What an interface asks of a binder: DNA methyltransferase M.Sbo13I

The target is the DNA methyltransferase M.Sbo13I, from Bacteroidales.

Target sequence: MDLGQSKITTSKVSTFDLSNKKFIIKSVSDDQTEILMNILRLYVHKDTFDCDLTFSKGVFYQHISMPKLKFDKYPLKKDVLPLEKVEDIKDASLHSIVIDLPFIVKDYKSAQTSMIAQRFNYFSSVKELYETNTSMISLAFRKLHKNGFLIMKTMDFVFGSSQHWVGNFVQNTANEIGFVLYDTFILVSRTKILTTKGEKQHFARKYHSYFFVFRKGKKHK

Starting binder sequence: GAYEELKELLEKLAKEHDGYVKDLAEEQIEILESGDLKELKEFASFAKDSLEMYIIETQDEKELKAYEEGYKAMKKGYKLVKEIIKNQ

This is the structural model for those sequences.
């Protein structure tokens, strides 16, 4: 009687061996540093990113090494360059780029809007939000080496009676430019927001943001 | 009345905080003093909503505490703005 012992020997050995891991990298976390470290570990394979195009005060880097190339539209520190200086970087030369653009829109008041937008870190229109996101993704694509990674933080938000699906826009735009979405990490808020007693809620509050990991694919004609 | 109460609230907020919360309070005071009630209502709503977004997004406990205090004040301020407009 044949007991079928040849059926147990399966070729299901994975090239990614989890048998010795003490922990699993998860796509959801309440710790922004953990997400950034896991992106570095899984995709970039360095202790920091090559370039940050939206460095601001450097809050991403309180617990990880800072990139050597730091840019911002409104530099707040002396080793951060104005964004237009990114043109001094050779095209197709960077292996990783970080973008974290503003997500707040005030689309109804015009008086001295550029100074107010700089001071309060918001877009003055939905059109400006979409155009800036598109131009920054395009810039990253041009500066990245083949198979380089764009790490882009964004979130959906609710302002007044309007919902804004920035995450969907960013994914579609990056794909149209030539990126392939390689991964998504979800940052969930640690904070409990106390609503006013008796107030009505029309939409779910967005308690999460996205870290998209885009890989520069082959150039499309 | 509501005007003086709002101005005192915003002046206190601007004195006790720095950064974004202070900037919002100072801008609201400027708009309040200009007499532009439509802009005051729009900015007061923006101030409240933006602080709610920053409370959700921040990873910094010091920022969180400041944003929560600012948010409470801006909610009260928004109610006072509505009273000011209603009394016109």
């Amino acid at each position: 009687m044949d007991l079928g012992q040849s059926k147990i020997t399966t070729s299901k050995v994975s090239t990614f061996d989890l048998s010795n891991k003490k922990f699993i990298i998860k796509s959801v976390s309440d710790d922004q540093t953990e997400i950034l470290m896991n992106i570095l570990r899984l995709y970039v394979h360095k202790d920091t990113f090559d370039c940050d195009l939206t460095f601001s005060k450097g809050v991403f880097y309180q617990h990880i090494s800072m990139p050597k190339l730091k840019f911002d539209k409104y530099p707040l520190k002396k080793d951060v360059l104005p964004l237009e200086k990114v043109e001094d970087i050779k095209d197709a030369s960077l292996h990783s780029i970080v973008i974290d653009l503003p997500f707040i829109v005030k689309d109804y008041k015009s008086a001295q809007t550029s100074m107010i937008a700089q001071r309060f870190n918001y877009f003055s229109s939905v059109k400006e939000l979409y155009e800036t996101n598109t131009s920054m993704i395009s810039l990253a694509f041009r500066k990245l080496h083949k198979n380089g990674f764009l790490i882009m933080k964004t979130m959906d938000f609710v302002f007044g009676s309007s919902q804004h699906w920035v995450g969907n826009f960013v994914q579609n735009t990056a794909n149209e430019i030539g990126f392939v979405l390689y991964d998504t990490f979800i940052l969930v808020s640690r904070t409990k927001i106390l609503t006013t007693k008796g107030e009505k809620q029309h939409f779910a509050r967005k308690y999460h943001s996205y870290f998209f990991v885009f890989r520069k694919g082959k150039k499309h004609k | 009345g509501a005007y003086e109460e709002l101005k005192e609230l915003l002046e206190k907020l601007a004195k006790e905080h720095d950064g974004y919360v202070k900037d919002l309070a100072e801008e609201q005071i400027e708009i309040l003093e200009s007499g532009d009630l439509k802009e005051l209502k729009e900015f007061a709503s923006f101030a409240k909503d933006s602080l709610e977004m920053y409370i959700i997004e921040t990873q910094d406990e010091k920022e969180l505490k400041a944003y929560e205090e600012g948010y409470k004040a801006m909610k009260k301020g928004y109610k006072l703005v509505k009273e000011i407009i209603k009394n016109q």

The structures and the binding outcomes described here are all computed from predicted interfaces, and none of them has been measured.

Take the starting design as the baseline, the name used throughout for the best design so far. Could you check whether p.Glu27Phe/p.Asp49Tyr/p.Glu68Lys gives the target a stronger partner?
Prediction: yes, a stronger partner, and this variant becomes the baseline. On the binder's second helix, Glu27 forms a salt bridge with the target's Arg119 and touches Phe120. Phe27 gives up that charge pairing but stays against both residues and adds Ile116. On the third helix, residue 49 moves from the target's Phe159 to Ile104, while residue 68, on the fourth, only grazes Thr191 either way. A larger nonpolar surface at 27 may help, though the three mutations came together.

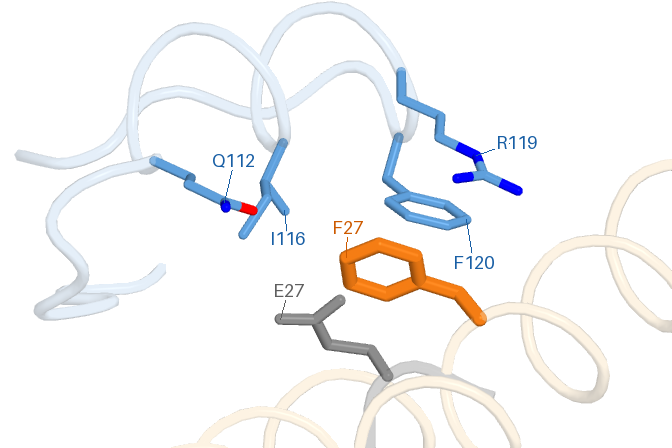
Close-up of p.Glu27Phe, with the old side chain in gray, the new one in orange and the target's Gln112, Ile116, Arg119 and Phe120 in blue. Each close-up shows one of several predicted models, with close polar atoms joined by dashes; only those that persist from model to model count as bonds in the text.

How would you describe the impact of p.Glu39Leu/p.Glu42Asp/p.Leu64Gln on binding?
Prediction: negligible, most likely, so the baseline stays as it was. On the third helix, Glu39 hydrogen-bonds to the target's Tyr108 and Ser110; Leu39 loses those bonds but still rests on Tyr108, as does residue 42 in either form. On the fourth helix, Gln64 makes only slight contact with Thr191, where Leu64 sat firmly. Elsewhere, the binder's Glu30 gains a salt bridge with Arg119. Perhaps these gains and losses offset one another.

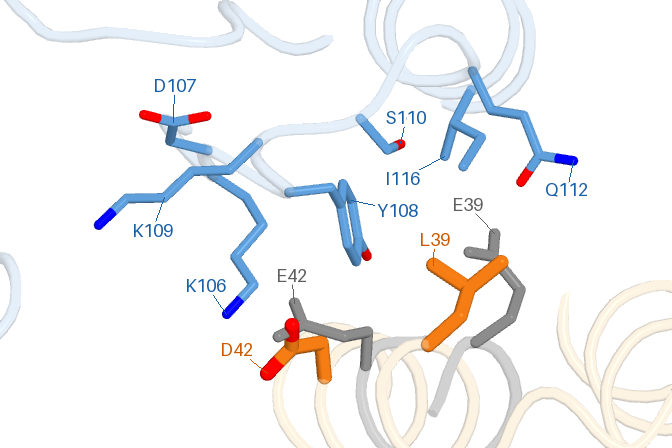
Close-up of p.Glu39Leu and p.Glu42Asp beside the target's Lys106, Asp107, Tyr108, Lys109, Ser110, Gln112 and Ile116.

In which direction does p.Tyr54Phe/p.Ile55Val/p.Gln59Lys push binding?
Prediction: downward, and by a large margin; the baseline is kept. In the third helix, Phe54 keeps the target's Ile104 but loses Phe103, and the smaller Val55 keeps Ile193 but loses Thr191. In the loop that follows, Gln59 hydrogen-bonds to the backbone of the target's Gln32, whereas Lys59 lies against Leu187 instead. The lost hydrogen bond and the trimmed nonpolar contact could both contribute, and nothing here separates them.

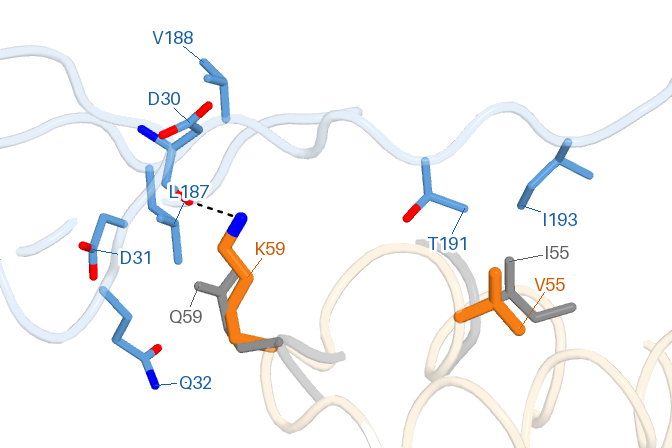
Close-up of p.Gln59Lys and p.Ile55Val beside the target's Asp30, Asp31, Gln32, Leu187, Val188, Thr191 and Ile193.

Would p.Leu24Gln/p.Tyr54Phe/p.Leu64Glu leave the binder binding the target any differently from the baseline?
Prediction: yes, more weakly, so none of it is carried forward. Gln24, on the second helix, still touches the target's Phe120, but it offers a polar side chain to an aromatic one. Phe54 again keeps Ile104 without Phe103, and Glu64 loses its firm contact with Thr191. The binder's Phe46 also comes away from Phe120. Polar groups replacing leucine are a plausible cause, with the blame shared among the mutations.

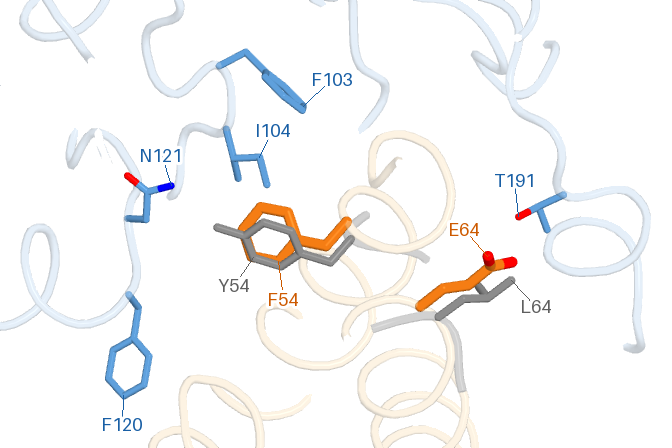
Close-up of p.Tyr54Phe and p.Leu64Glu beside the target's Phe103, Ile104, Phe120, Asn121 and Thr191.

Had the design carried p.Tyr20Val/p.Asp23Gln/p.Ile55Glu, would the binder have held onto the target more firmly?
Prediction: no, less firmly, and the baseline stands. On the second helix, Tyr20 lies on the target's Phe120, while the smaller Val20 finds no steady partner; residue 23 touches Phe120 before and after. On the third helix, Ile55 sits against Thr191 and Ile193. Glu55 hydrogen-bonds to Thr191 but leaves Ile193. That one bond may not repay the nonpolar contact lost at 20 and 55.

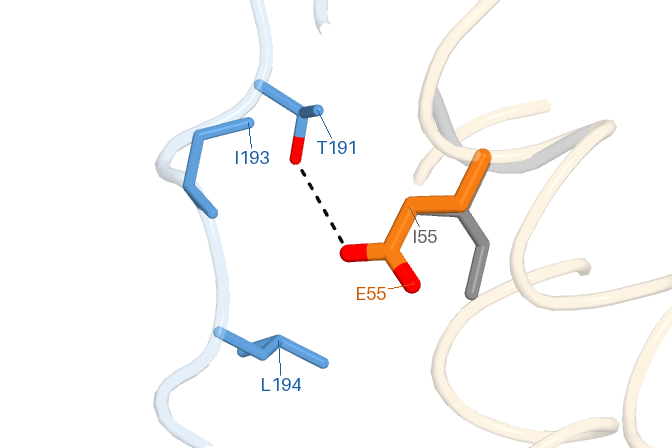
Close-up of p.Ile55Glu beside the target's Thr191, Ile193 and Leu194.

Summarise the binding consequence of the p.Leu24Phe/p.Glu39Gln/p.Ser50Asp variant for the target.
Prediction: much reduced binding; the baseline is unchanged. The mutated positions look almost untroubled. Phe24 still meets the target's Phe120, Gln39 hydrogen-bonds to Ser110 and Gln112 rather than Tyr108 and Ser110, and residue 50 makes only glancing contact in both forms. The losses lie elsewhere: the binder's Tyr20 leaves Phe120, and Tyr54 leaves Phe103 and Ile104. The contacts don't show which mutation is responsible.

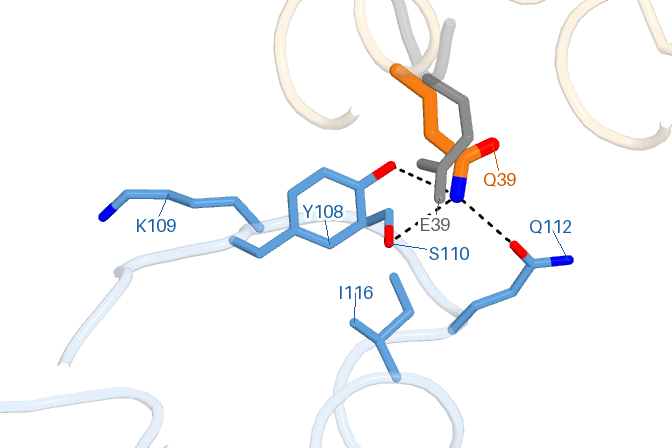
Close-up of p.Glu39Gln beside the target's Tyr108, Lys109, Ser110, Gln112 and Ile116.

Could you check whether p.Ile56Gly/p.Gln59Arg/p.Leu64Phe gives the target a stronger partner than the baseline?
Prediction: no, a weaker one, and the baseline remains. Residue 56, late in the third helix, keeps its backbone hydrogen bond to the target's Ser189, but glycine has no side chain with which to reach Tyr207 as Ile56 does. In the loop, Arg59 trades the hydrogen bond to Gln32's backbone for contact with Leu187. Phe64 stays on Thr191. The missing side chain at 56 and the lost bond at 59 are both reasonable suspects.

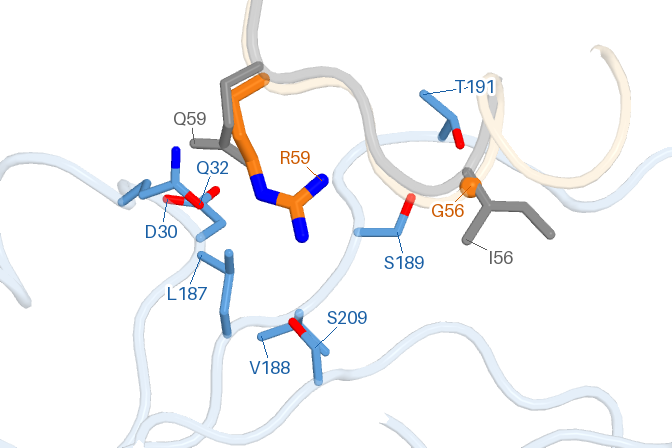
Close-up of p.Gln59Arg and p.Ile56Gly beside the target's Asp30, Gln32, Leu187, Val188, Ser189, Thr191 and Ser209.

How would you describe the impact of p.Glu42Asp/p.Phe43Tyr on binding?
Prediction: negative, most likely, so neither mutation is kept. Both residues belong to the third helix. Asp42 exchanges contact with the target's Tyr108 for a salt bridge with Lys106, and Tyr43 exchanges Tyr108 and Phe120 for Ile116. Around them, the binder's Leu24 and Phe27 also come off Phe120. Weaker nonpolar contact around Phe120 probably matters more than the new charge pair, though the two mutations can't be told apart.

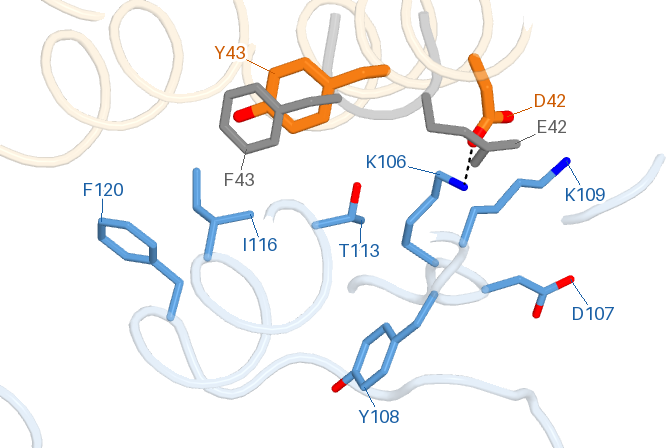
Close-up of p.Glu42Asp and p.Phe43Tyr beside the target's Lys106, Asp107, Tyr108, Lys109, Thr113, Ile116 and Phe120.

In which direction does p.Phe43Tyr/p.Glu57Gln push binding?
Prediction: downward, leaving the baseline in place. Tyr43 now only brushes the target's Phe120 and no longer meets Tyr108. Farther along the same helix, Glu57 touches Phe103 and forms a salt bridge with Lys153. Gln57 keeps Phe103 and adds Met155, but without a charge it can't form that salt bridge. Either change might account for the decline.

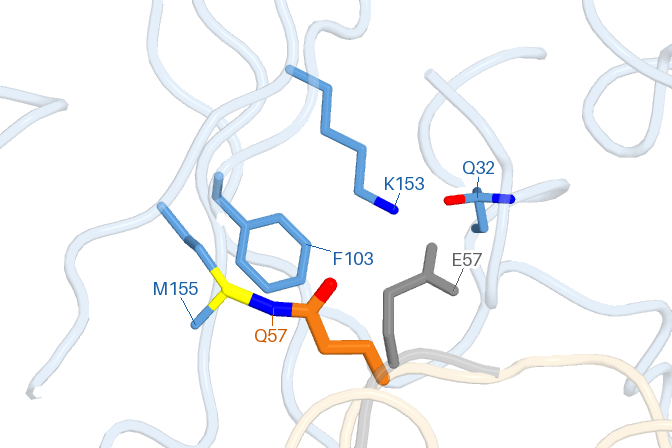
Close-up of p.Glu57Gln beside the target's Gln32, Phe103, Lys153 and Met155.

Would p.Phe43Tyr/p.Tyr54Glu leave the binder binding the target any differently from the baseline?
Prediction: yes, far more strongly, and both mutations pass into the new baseline. Tyr43 here holds the target's Phe120 and adds Ile116. Glu54 abandons Phe103 and Ile104 and hydrogen-bonds to Tyr122. Nearby, the binder's Glu42 gains a salt bridge with Lys106 and contact with Thr113. Tyr43 was part of two weaker variants, so Glu54, with its new polar partner, may be important, but no variant tests it alone.

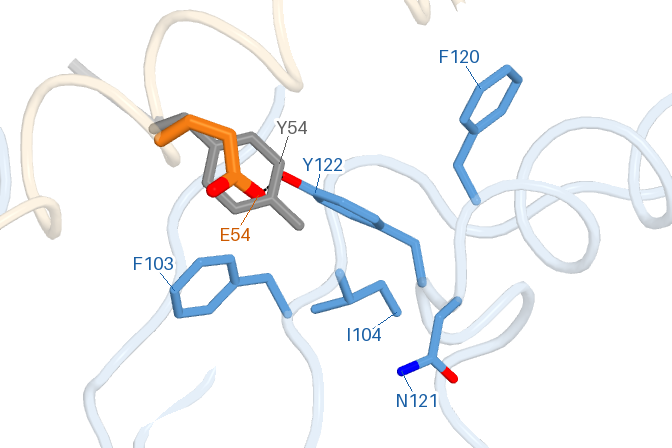
Close-up of p.Tyr54Glu beside the target's Phe103, Ile104, Phe120, Asn121 and Tyr122.

Had the design carried p.Glu39Leu/p.Glu42Asp/p.Glu57Gln, would the binder have held onto the target more firmly?
Prediction: no, far less firmly, and the baseline is retained. Leu39 swaps a hydrogen bond to the target's Gln112 for contact with Gln112, Thr113 and Ile116. Asp42 keeps the salt bridge with Lys106 and the touch on Thr113, and adds Tyr108. Gln57 holds Phe103 but loses the salt bridge with Lys153. That lost charge pair is the clearest deficit, though it may not explain so large a drop.

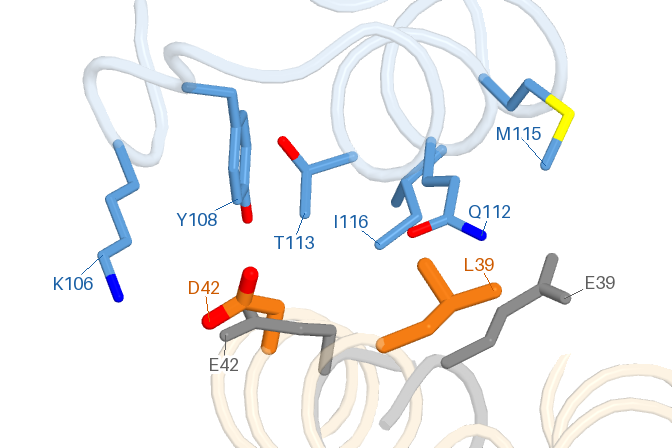
Close-up of p.Glu42Asp and p.Glu39Leu beside the target's Lys106, Tyr108, Gln112, Thr113, Met115 and Ile116.

Summarise the binding consequence of the p.Glu57Gln/p.Gly77Ala variant for the target.
Prediction: greatly reduced binding, with the baseline unchanged. Gln57 touches the target's Phe103 and Met155 but has no salt bridge with Lys153. Residue 77, on the fourth helix, has no steady contact in either form. The binder's Glu42 also loses Lys106 and Thr113, while Asp23 gains a salt bridge with Arg119. Fewer charge pairs with the target's lysines may be part of the explanation.

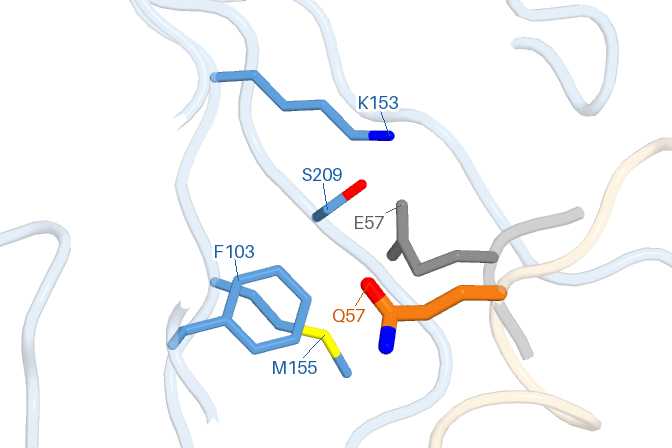
Close-up of p.Glu57Gln beside the target's Phe103, Lys153, Met155 and Ser209.

Could you check whether p.Glu39Leu/p.Glu57Gln/p.Tyr71Trp gives the target a stronger partner than the baseline?
Prediction: yes, a stronger partner, and all three mutations enter the new baseline. Leu39 gives up its hydrogen bond to the target's Gln112 and settles on Ile116. Gln57 again lacks the salt bridge with Lys153, but this time it hydrogen-bonds to Ser209 while keeping Phe103. On the fourth helix, Tyr71 barely reaches the target, whereas Trp71 rests on Ile193. The larger aromatic side chain may help, but its share of the gain isn't isolated.

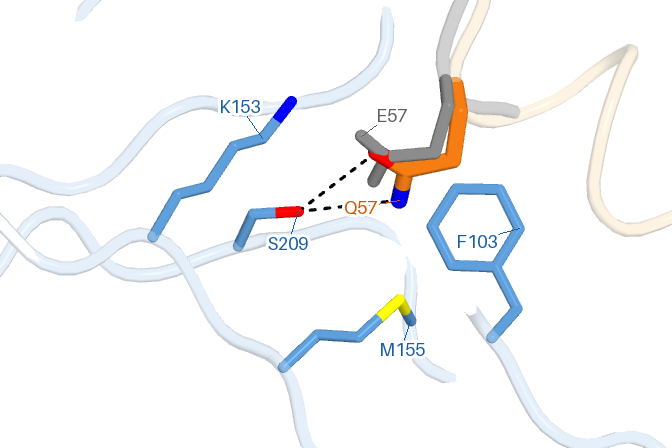
Close-up of p.Glu57Gln beside the target's Phe103, Lys153, Met155 and Ser209.

How would you describe the impact of p.Tyr20Glu/p.Phe46Ile on binding?
Prediction: strongly negative, most likely, so the baseline is kept. Glu20 loses the target's Phe120 altogether. In the third helix, Phe46 is surrounded by Val105, Ile116, Ala117, Phe120 and Tyr122; Ile46 keeps only Val105 from that group and picks up Phe159. The whole predicted pose shifts as well. Losing aromatic side chains at both positions probably loosens the hold on this nonpolar patch.

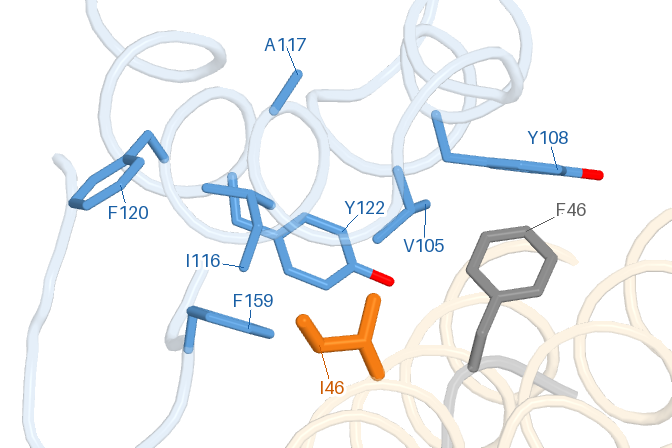
Close-up of p.Phe46Ile beside the target's Val105, Tyr108, Ile116, Ala117, Phe120, Tyr122 and Phe159.

In which direction does p.Phe27Met/p.Lys75Arg push binding?
Prediction: sharply downward, and the baseline stands. Phe27 rests on the target's Met115, Arg119 and Phe120, while Met27 has no steady contact. On the fourth helix, Arg75 gains a firmer touch on Thr196. Meanwhile, the binder's Leu39 leaves Ile116 and Glu42 loses its salt bridge with Lys106. Methionine is nonpolar too, so the loss of the aromatic ring at 27 is a likely, though unproven, contributor.

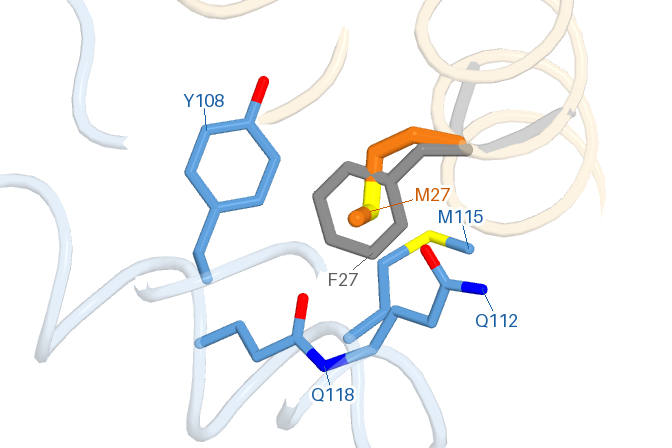
Close-up of p.Phe27Met, with the old binder laid onto the new pose, beside the target's Tyr108, Gln112, Met115 and Gln118.

Would p.Phe27Asp/p.Glu42Leu/p.Tyr49Asp leave the binder binding the target any differently from the baseline?
Prediction: yes, far more weakly, and nothing is carried forward. Asp27 forms a salt bridge with the target's Arg119 but drops Met115 and Phe120. Leu42 exchanges the salt bridge with Lys106 and contact with Thr113 for Gln112 and Ile116. Asp49 loses Val105 and finds no replacement. Small charged side chains seem a poor substitute for aromatic ones here, although Leu42 may share the blame.

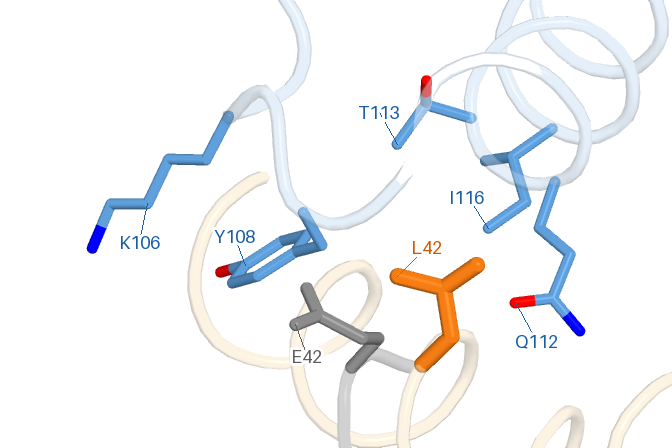
Close-up of p.Glu42Leu beside the target's Lys106, Tyr108, Gln112, Thr113 and Ile116.

Had the design carried p.Tyr20Ile/p.Leu39Asp/p.Glu42Leu, would the binder have held onto the target more firmly?
Prediction: no, much less firmly, so the baseline remains. Ile20 still lies on the target's Phe120. Asp39, however, loses Ile116 and has no steady contact, and Leu42 merely skims Lys106, Asp107 and Tyr108 where Glu42 made a salt bridge and touched Thr113. A charge replaces a nonpolar group at 39 and a nonpolar group replaces a charge at 42, and both exchanges look unfavorable.

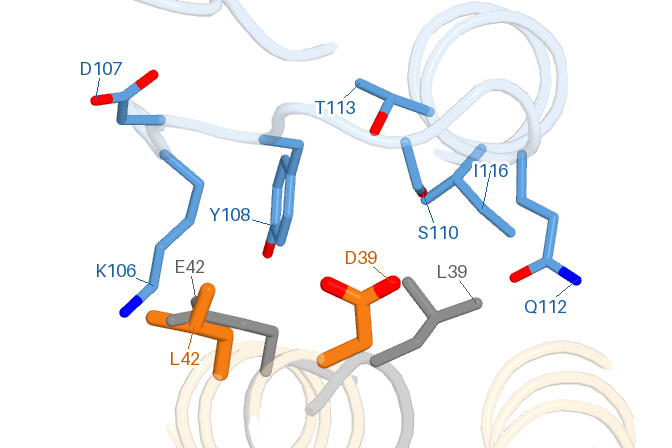
Close-up of p.Glu42Leu and p.Leu39Asp beside the target's Lys106, Asp107, Tyr108, Ser110, Gln112, Thr113 and Ile116.

Summarise the binding consequence of the p.Glu42Phe/p.Phe46Trp variant for the target.
Prediction: severely reduced binding, and the baseline is unchanged. Phe42 touches the target's Gln112, Thr113 and Ile116 but can't replace Glu42's salt bridge with Lys106. Trp46 retains most of Phe46's neighbors and adds a hydrogen bond to Val105's backbone, yet loses Ala117. The binder's Leu39 also leaves Ile116. Trp46 may be too bulky for this spot, but the lost salt bridge is an equally fair explanation.

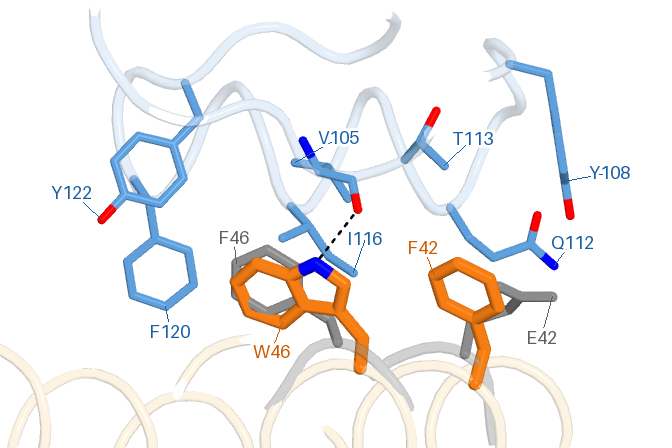
Close-up of p.Phe46Trp and p.Glu42Phe beside the target's Val105, Tyr108, Gln112, Thr113, Ile116, Phe120 and Tyr122.

The overall best is therefore the variant that brought in Leu39, Gln57 and Trp71, on top of Phe27, Tyr43, Tyr49, Glu54 and Lys68 from earlier baselines. It is predicted to bind far more strongly than the starting design.

Final binder sequence: GAYEELKELLEKLAKEHDGYVKDLAEFQIEILESGDLKLLKEYASFAKYSLEMEIIQTQDEKELKAYKEGWKAMKKGYKLVKEIIKNQ

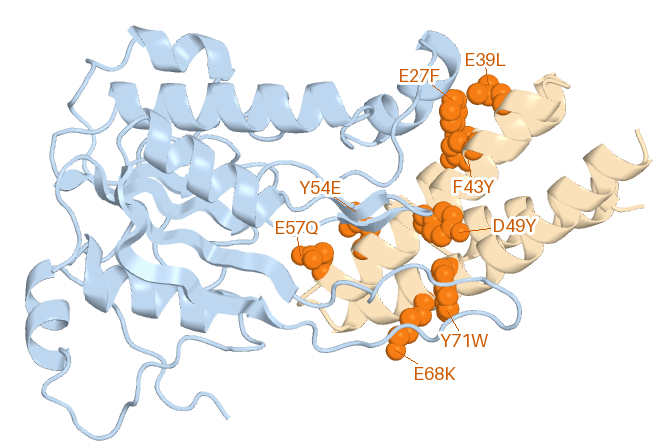
The whole final complex, with the target in pale blue, the binder in pale orange and the side chains that differ from the start shown as orange spheres.

So what does this target want from a binder? First, the predictions favor a nonpolar, largely aromatic surface around the target's Phe120, supplied by the binder's Tyr20, Leu24, Phe27, Tyr43 and Phe46. Every replacement tried at 20, 24 and 46 came with a weaker prediction, as did methionine and aspartate at 27, though always alongside other mutations. Size alone isn't the answer, since phenylalanine at 24 and tryptophan at 46 also appeared in weaker variants.

Second, they favor charge where the target offers a partner. Glu42 pairs with Lys106, and leucine or phenylalanine there accompanied large losses. Aspartate at 42 ranged from neutral to much weaker, so glutamate is the safer choice. Glu54, hydrogen-bonded to Tyr122, belongs to the variant with the large gain, whereas phenylalanine at 54 appeared only in weaker ones.

Third, they favor keeping the far end of the third helix and its loop intact: Ile55 on Thr191 and Ile193, Ile56 beside Tyr207, and Gln59 bonded to Gln32's backbone. Lysine and arginine at 59 both lost that bond, and both variants were weaker. On the fourth helix, Trp71 against Ile193 looks useful but was tried only once, in company.

Some positions depend on their surroundings. Gln57 appeared in three weaker variants and one stronger one, and only the stronger one showed its hydrogen bond to Ser209. Leu39 went with neutral, much weaker and stronger results, while glutamine and aspartate there went only with much weaker ones. What the predictions advise against is placing a charge where a nonpolar side chain meets the target, as at 27, 39 or 55, or removing a side chain that makes contact, as at 56. Because the mutations were tried in groups, each of these lessons is a lead to test one mutation at a time.